# Side-chain swaps in a minibinder for L-2-amino-thiazoline-4-carboxylic acid hydrolase

The target is a bacterial L-2-amino-thiazoline-4-carboxylic acid hydrolase.

Target sequence: MIPSDHFTRFYNEVFKFLETQGEADLELYWLEISKNQEKHILELIETRGLAGMYQYWSVIKDEENCGLDLDLHEDRLELHMHACPSLAKAMDNDAKPMTRYCDHCAGWIGPIMDKTGYHLVYDAISRTEPRCVMKVFKDPAKAREAEASAQLLMGWPGRKSGEGGR

Starting binder sequence: SRRYTRKEVREKLDKMMRETDDPQLKFLIISMLMLLNIVKGEDDVPVPEFMNKAFEQILEVSRKVENDPEDRERSRKSKHGGLFF

Predicted structure:
Amino acid sequence: MIPSDHFTRFYNEVFKFLETQGEADLELYWLEISKNQEKHILELIETRGLAGMYQYWSVIKDEENCGLDLDLHEDRLELHMHACPSLAKAMDNDAKPMTRYCDHCAGWIGPIMDKTGYHLVYDAISRTEPRCVMKVFKDPAKAREAEASAQLLMGWPGRKSGEGGR
Amino acid sequence: SRRYTRKEVREKLDKMMRETDDPQLKFLIISMLMLLNIVKGEDDVPVPEFMNKAFEQILEVSRKVENDPEDRERSRKSKHGGLFF
């Protein structure tokens, strides 16, 4: 999977470098990625809501041949990643993954959810295993309830979840 | 390996962006351009060694995509056009 390897190697080294420059630059980089990713997902969300998100990640699941389970419900979308190809490749390379590698997913996805009025609950579990759980809710109260079950609840700059982020 | 200035890197990335139809290579180019915008520097000064290596990796990916018909076809068929994870 040549494109996936190149993305993983590029990101891992960029994130390590930016971390040495300060966490603000790292988080700004993730926000810039978020703005770019709007071109690929924003219209789907605006026209189809959770089903649009399901469509977006279904394509990624197929193209990356990864262990992603997508569960679409009336009130939420659940993404259960059992075998993350990105972190796994970073762990399998000569270079070790940077500590906050998984945080870039919250960094780019979170701002888009904020912009579209959805509520992301991202459990990175440990940051050290290539698995995670993301849930996207229509209702912020249900998102706050789900935060209590997270093993490692991720945030992002400007996160507006209720008291669950305190 | 060759040391590139910020101006040289930006000009080469802009040219590559115009010439490629490969959405995954486009995303790498955009990702590098974002890095150039965040890490400050003067146009005529060589980029830091790290950024020079990152740019060389993008050049290598570009060569591999152009020289392997199977990779070109797979890349052209990719539909998500963006970040994997």

All structures and binding outcomes described here are computed predictions, with no experiment behind them.

## Helix 2 of the binder

The first variant makes the swap M34R in the starting design, which serves as the reference until a variant improves on it. The binder's M34 lies against target residues Y29, E32, I33 and N36. In terms of predicted binding, M34R is a large step backward. The arginine forms a salt bridge with E32 but leaves the other partners, and the binder's distant F85 loses contact with target P85 and H104. Accommodating a long, charged side chain here probably costs more than the salt bridge returns.

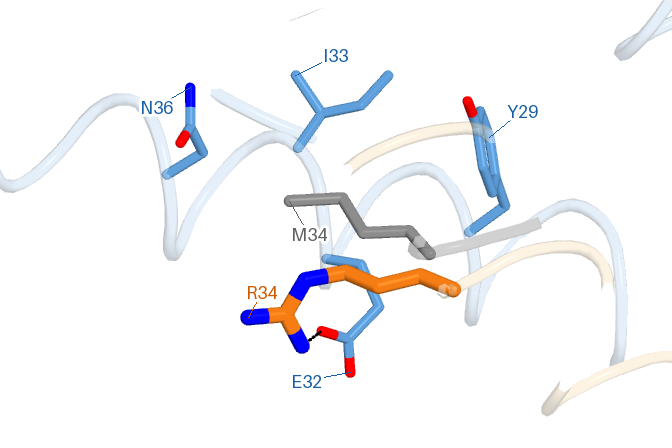
M34R beside target Y29, E32, I33 and N36, with the old side chain gray, the new one orange and the target's residues blue. Throughout, dashed lines are the polar contacts of just the one model drawn; some don't hold up in repeat predictions, and the text doesn't count them.

L28K replaces a binder leucine that rests on the target's F7 and F10. Carrying this swap, the modelled complex appears less stable than the reference. The lysine keeps F7 and reaches target H6, but lets go of F10. A charged tip is likely a poor substitute for hydrocarbon against these aromatic rings.

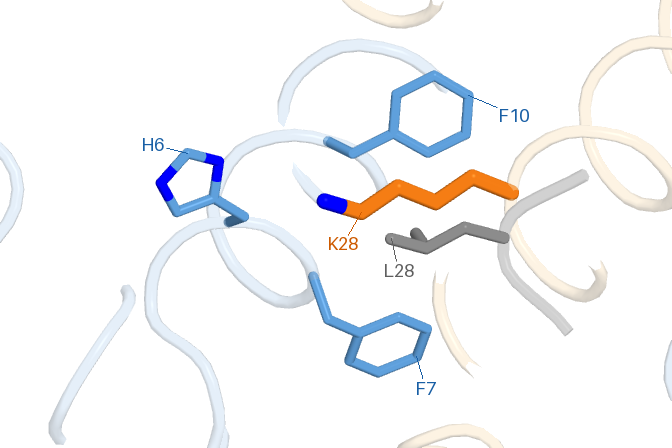
L28K with target residues H6, F7 and F10.

I30T shortens a binder side chain that leans on the target's N36. When it comes to this swap, predicted binding stays about where it was. Threonine only grazes N36, which suggests that the isoleucine's contact contributes little. Like any swap that merely ties the reference, it is not carried forward.

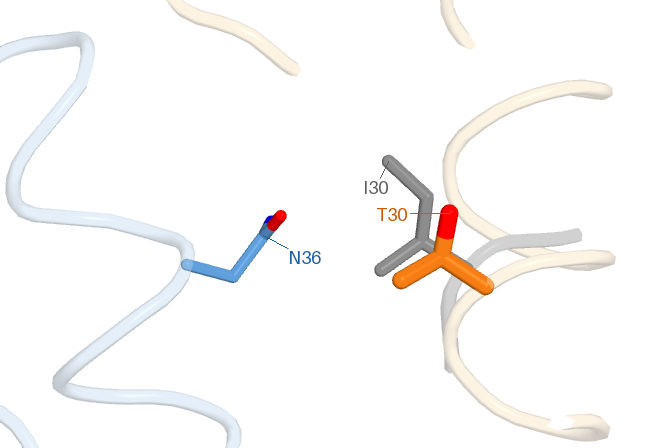
I30T next to the target's N36.

## The binder's tail

F85I alters the binder's terminal residue, which sits among target I60, C66, M81 and P85 and makes a backbone hydrogen bond to H104. In terms of predicted binding, the swap is neither a gain nor a loss. Isoleucine retains only M81 and P85, so a smaller nonpolar group seems sufficient in this pocket.

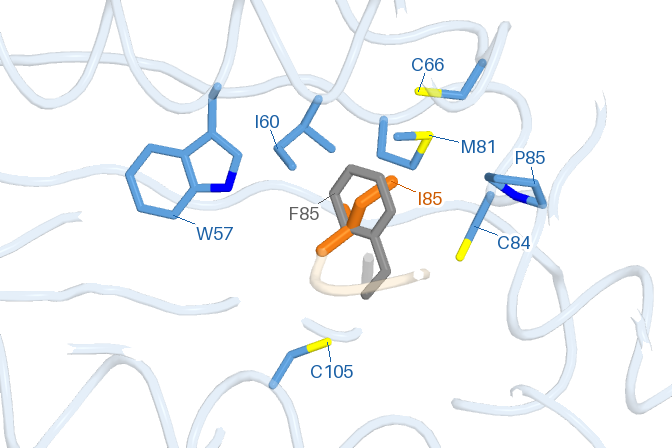
F85I among target W57, I60, C66, M81, C84, P85 and C105.

## Along the target's first helix

I58S, in binder helix 3, replaces an isoleucine that presses against the target's F10. With serine there, the computed complex appears less stable than the reference. The new residue has no lasting contact with the target. It is probably too short and polar to cover the phenyl ring as isoleucine does.

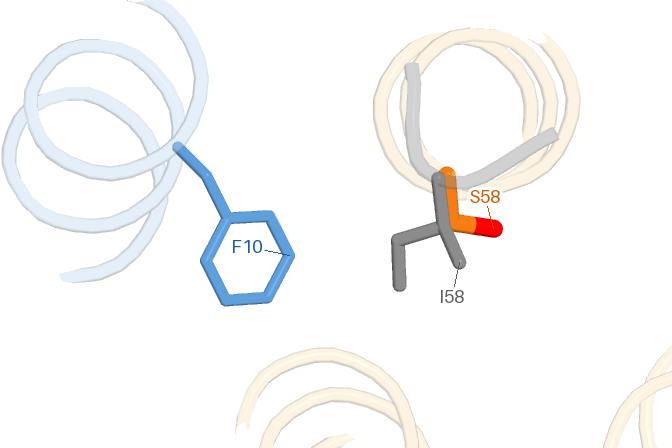
I58S next to the target's F10.

M32W enlarges a methionine of binder helix 2 that also meets target F10. Here, predicted binding stays about where it was. Tryptophan keeps F10, but the binder's I58 loses that ring and its F27 loses target Y11. The added bulk seems to redistribute the packing without improving it.

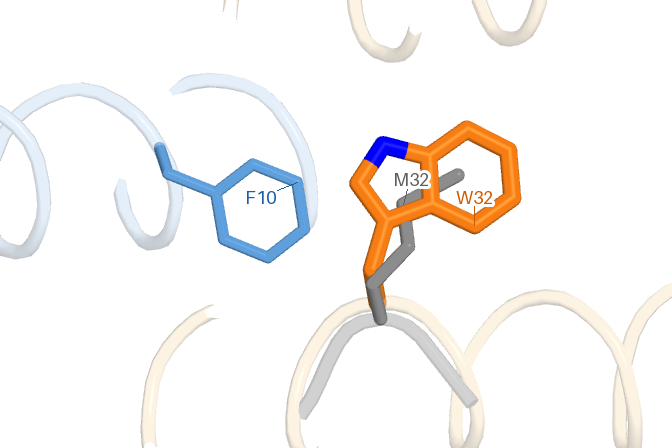
M32W beside target residue F10.

L35K puts a charge in place of the binder leucine that nestles against target V14 and L18. In terms of predicted binding, it is a large step backward. The variant cannot be placed on the target with confidence, so its contacts are unknown. A plausible cause is that lysine would have to shed water in a nonpolar patch, with nothing to balance its charge.

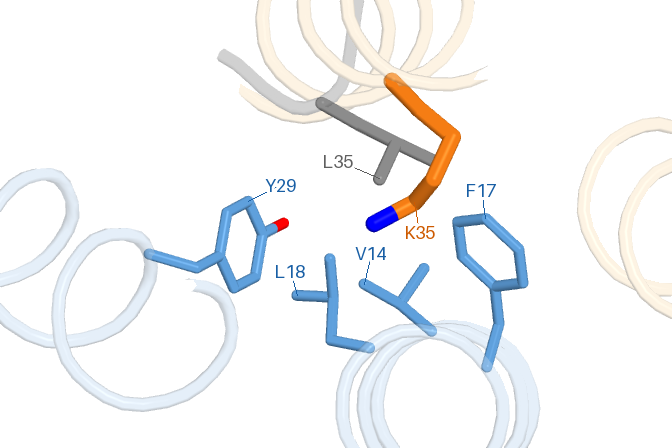
L35K with target V14, F17, L18 and Y29.

## Beside the target's F7 and F17

F27E, in binder helix 2, exchanges a ring that touches target F7 and Y11 for an acidic side chain. Carrying F27E, the modelled complex appears more stable than the reference. Glutamate gives up Y11 but still meets F7, and it adds a hydrogen bond to target N36 and a salt bridge with target K39. The position seems to straddle a boundary, where the side chain's carbons can cover a ring while its carboxylate finds polar partners. This variant becomes the reference.

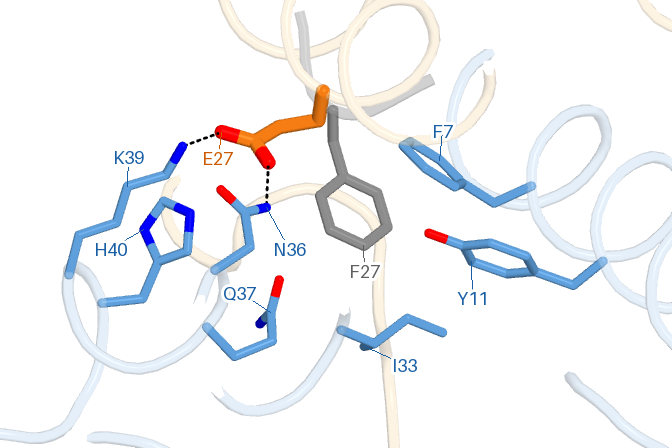
F27E among target F7, Y11, I33, N36, Q37, K39 and H40.

F50H changes a ring in binder helix 3 that, in the current reference, lies against the target's F17. With this swap, predicted binding gets much better. Histidine keeps F17, touches target K16 and hydrogen-bonds to target E13. Nearby, the binder's M51 settles on F17 and its V39 on target Q21. The likely advantage is a polar group that engages E13 without sacrificing the contact with F17. F50H joins F27E in the reference.

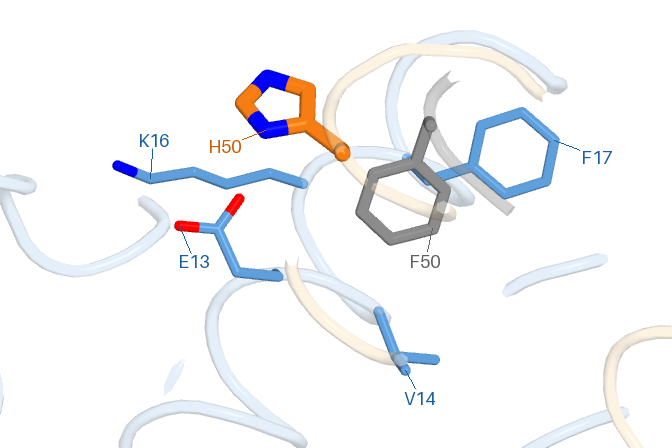
F50H with target E13, V14, K16 and F17.

## Helix 4 and the middle of helix 2

K77A trims a lysine in binder helix 4 that only brushes the target's E63. In terms of predicted binding, it is neither a gain nor a loss. Alanine is just as marginal a neighbor of E63, and the binder's F84 picks up target W108. Although lysine and glutamate carry opposite charges, this pair is probably too loosely associated to matter.

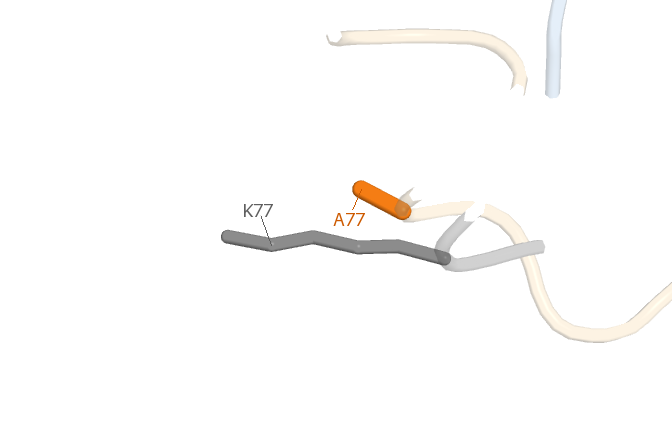
K77A, with no target residue near enough to be drawn.

M32F places a phenyl ring where the binder's methionine touches target F10. The resulting complex is predicted to be about as stable as the reference. Phenylalanine meets the same partner, and the other contacts hold. Taken with M32W, this suggests that an aromatic ring offers nothing here beyond the nonpolar surface methionine already supplies.

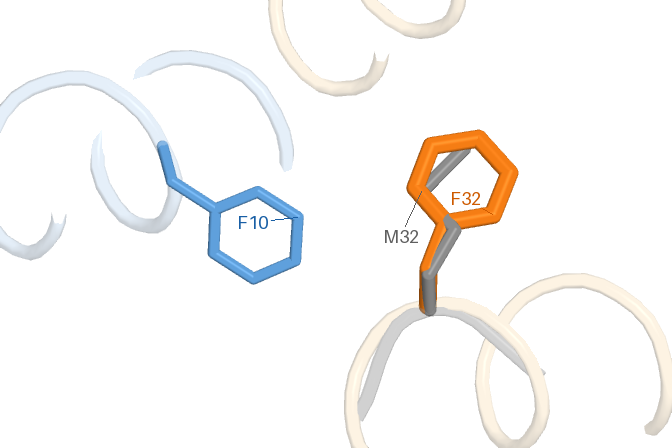
M32F beside the target's F10.

M34Q substitutes a neutral amide for the binder methionine that spans target Y29, E32, I33 and N36. As for predicted binding, it stays about where it was. Glutamine contacts only E32, hydrogen-bonding to its backbone, while the binder's H80 and F85 gain contacts elsewhere. Glutamine and arginine abandon the same partners, so lost packing alone is unlikely to explain M34R. Arginine's charge or size is the better suspect, although the two swaps are made in different references.

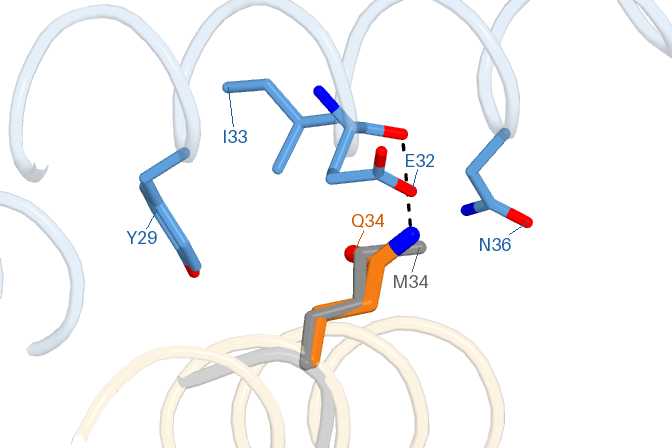
M34Q with target Y29, E32, I33 and N36.

D71F, in binder helix 4, replaces an aspartate that touches the target's I2. In terms of predicted binding, it is an improvement over the reference. The ring extends across target I2, P3 and H6. The binder's R74 also gains contact with P3 and a hydrogen bond to the backbone of target E63, and its H80 makes a backbone hydrogen bond to target Q37. The largely nonpolar start of the target chain probably suits a broad ring better than a small charged group. D71F is carried forward with F27E and F50H.

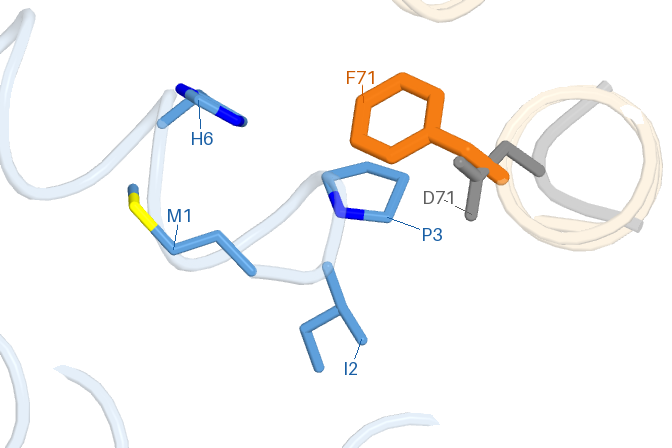
D71F beside target M1, I2, P3 and H6.

## The tail and its neighboring helix

L83Y enlarges a leucine in the binder's tail that sits among target Y11, I33, Q37 and W108. Carrying tyrosine, the modelled complex appears about as stable as the reference. The new ring keeps all of these but W108, and the binder's S31 no longer packs against Y11. The site seems able to accommodate a larger residue without profiting from it.

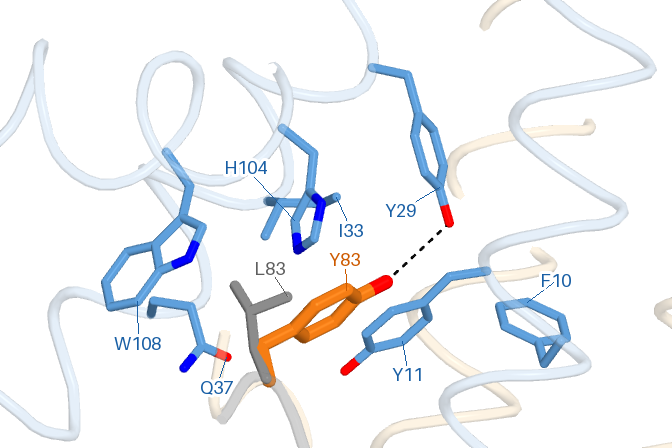
L83Y among target F10, Y11, Y29, I33, Q37, H104 and W108.

L83P puts proline in place of that same leucine, with its contacts to target Y11, I33, Q37 and W108. When it comes to this swap, predicted binding is essentially unchanged. Proline holds Y11 and Q37 and trades the others for target F7, while the binder's S31 loses its hydrogen bond to Y11. A loop may adjust to proline's rigid backbone more readily than a helix would.

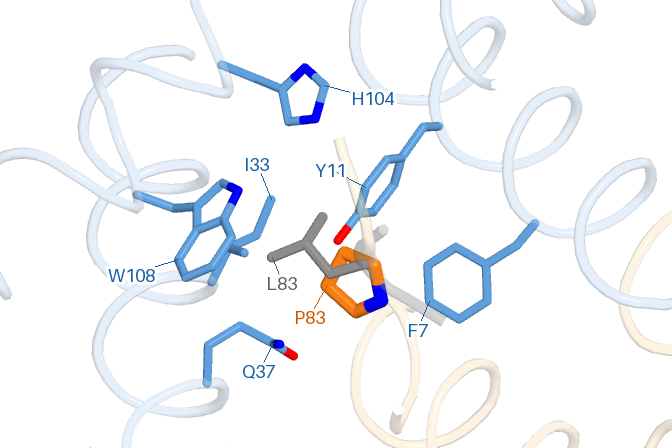
L83P among target F7, Y11, I33, Q37, H104 and W108.

R74E reverses the charge of a binder arginine that lies on target I2 and P3 and hydrogen-bonds to the backbone of target E63. In terms of predicted binding, it is neither a gain nor a loss. Glutamate retains only P3. The contacts do not explain why the losses cost so little, but the result hints that the benefit of D71F does not depend on this arginine.

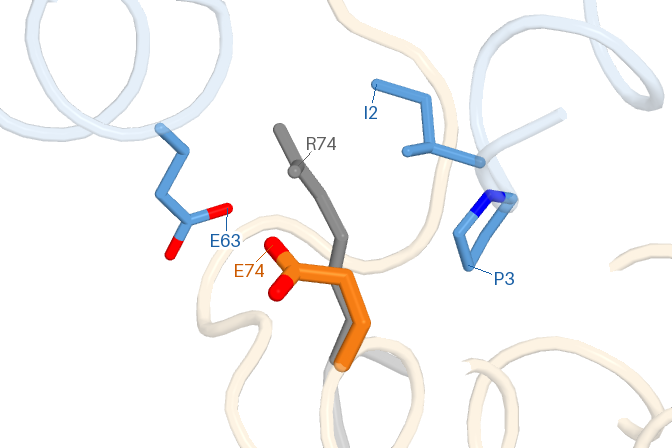
R74E with target I2, P3 and E63.

## The target's helix from H6 to F17

H50N removes the binder imidazole that hydrogen-bonds to target E13 and rests against K16 and F17. With asparagine, the computed complex appears about as stable as the reference. The amide preserves the bond to E13 and the contact with F17, though not with K16. Histidine and asparagine can both donate a hydrogen bond where phenylalanine cannot, which supports the idea that this ability matters more here than a ring.

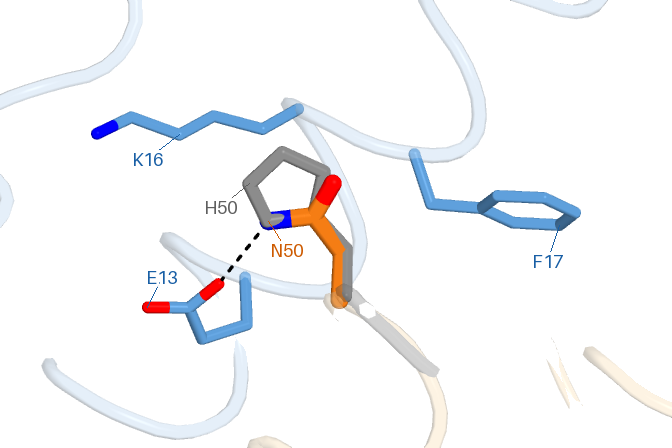
H50N beside target E13, K16 and F17.

L28F puts a ring in place of the binder leucine that touches target F7 and F10. For this variant, predicted binding stays about where it was. Phenylalanine keeps both partners and adds target H6, while the binder's L35 slips off target Y29. Lysine also reaches H6, so the difference between the two swaps probably lies in staying nonpolar and covering F10.

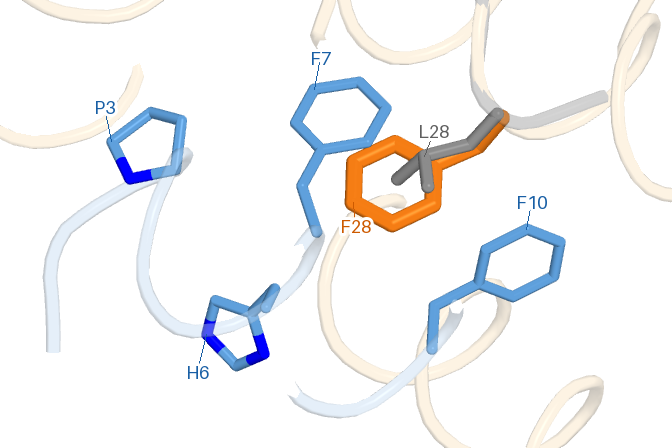
L28F with target P3, H6, F7 and F10.

## The interface as a whole

The best design carries F27E, F50H and D71F, and is predicted to bind far better than the starting design.

Its sequence: SRRYTRKEVREKLDKMMRETDDPQLKELIISMLMLLNIVKGEDDVPVPEHMNKAFEQILEVSRKVENDPEFRERSRKSKHGGLFF

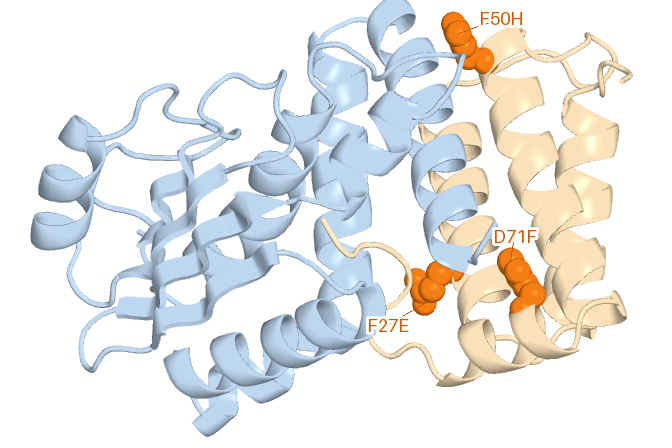
The whole final complex, with the target pale blue, the binder pale orange and the side chains that differ from the start as orange spheres.

The predictions favor a nonpolar core against the target's first helix, with binder L28 on F7 and F10, binder I58 on F10, and binder L35 on V14, F17 and L18. Leucine or phenylalanine serves at position 28.

Around that core, they favor side chains matched to their local partners. Binder position 27 does well with a glutamate that reaches target N36 and K39. Position 50 calls for a hydrogen-bond donor, histidine or asparagine, that engages target E13 while staying on F17. Position 71 benefits from a nonpolar ring across target I2, P3 and H6.

Binder positions 30, 32, 74, 77, 83 and 85 tolerate the swaps tried, and extra bulk at 28, 32 or 83 brings no predicted gain. The choices to avoid are lysine at 28, a small polar residue such as serine at 58 and, above all, lysine at 35 or arginine at 34, where methionine or neutral glutamine is preferred.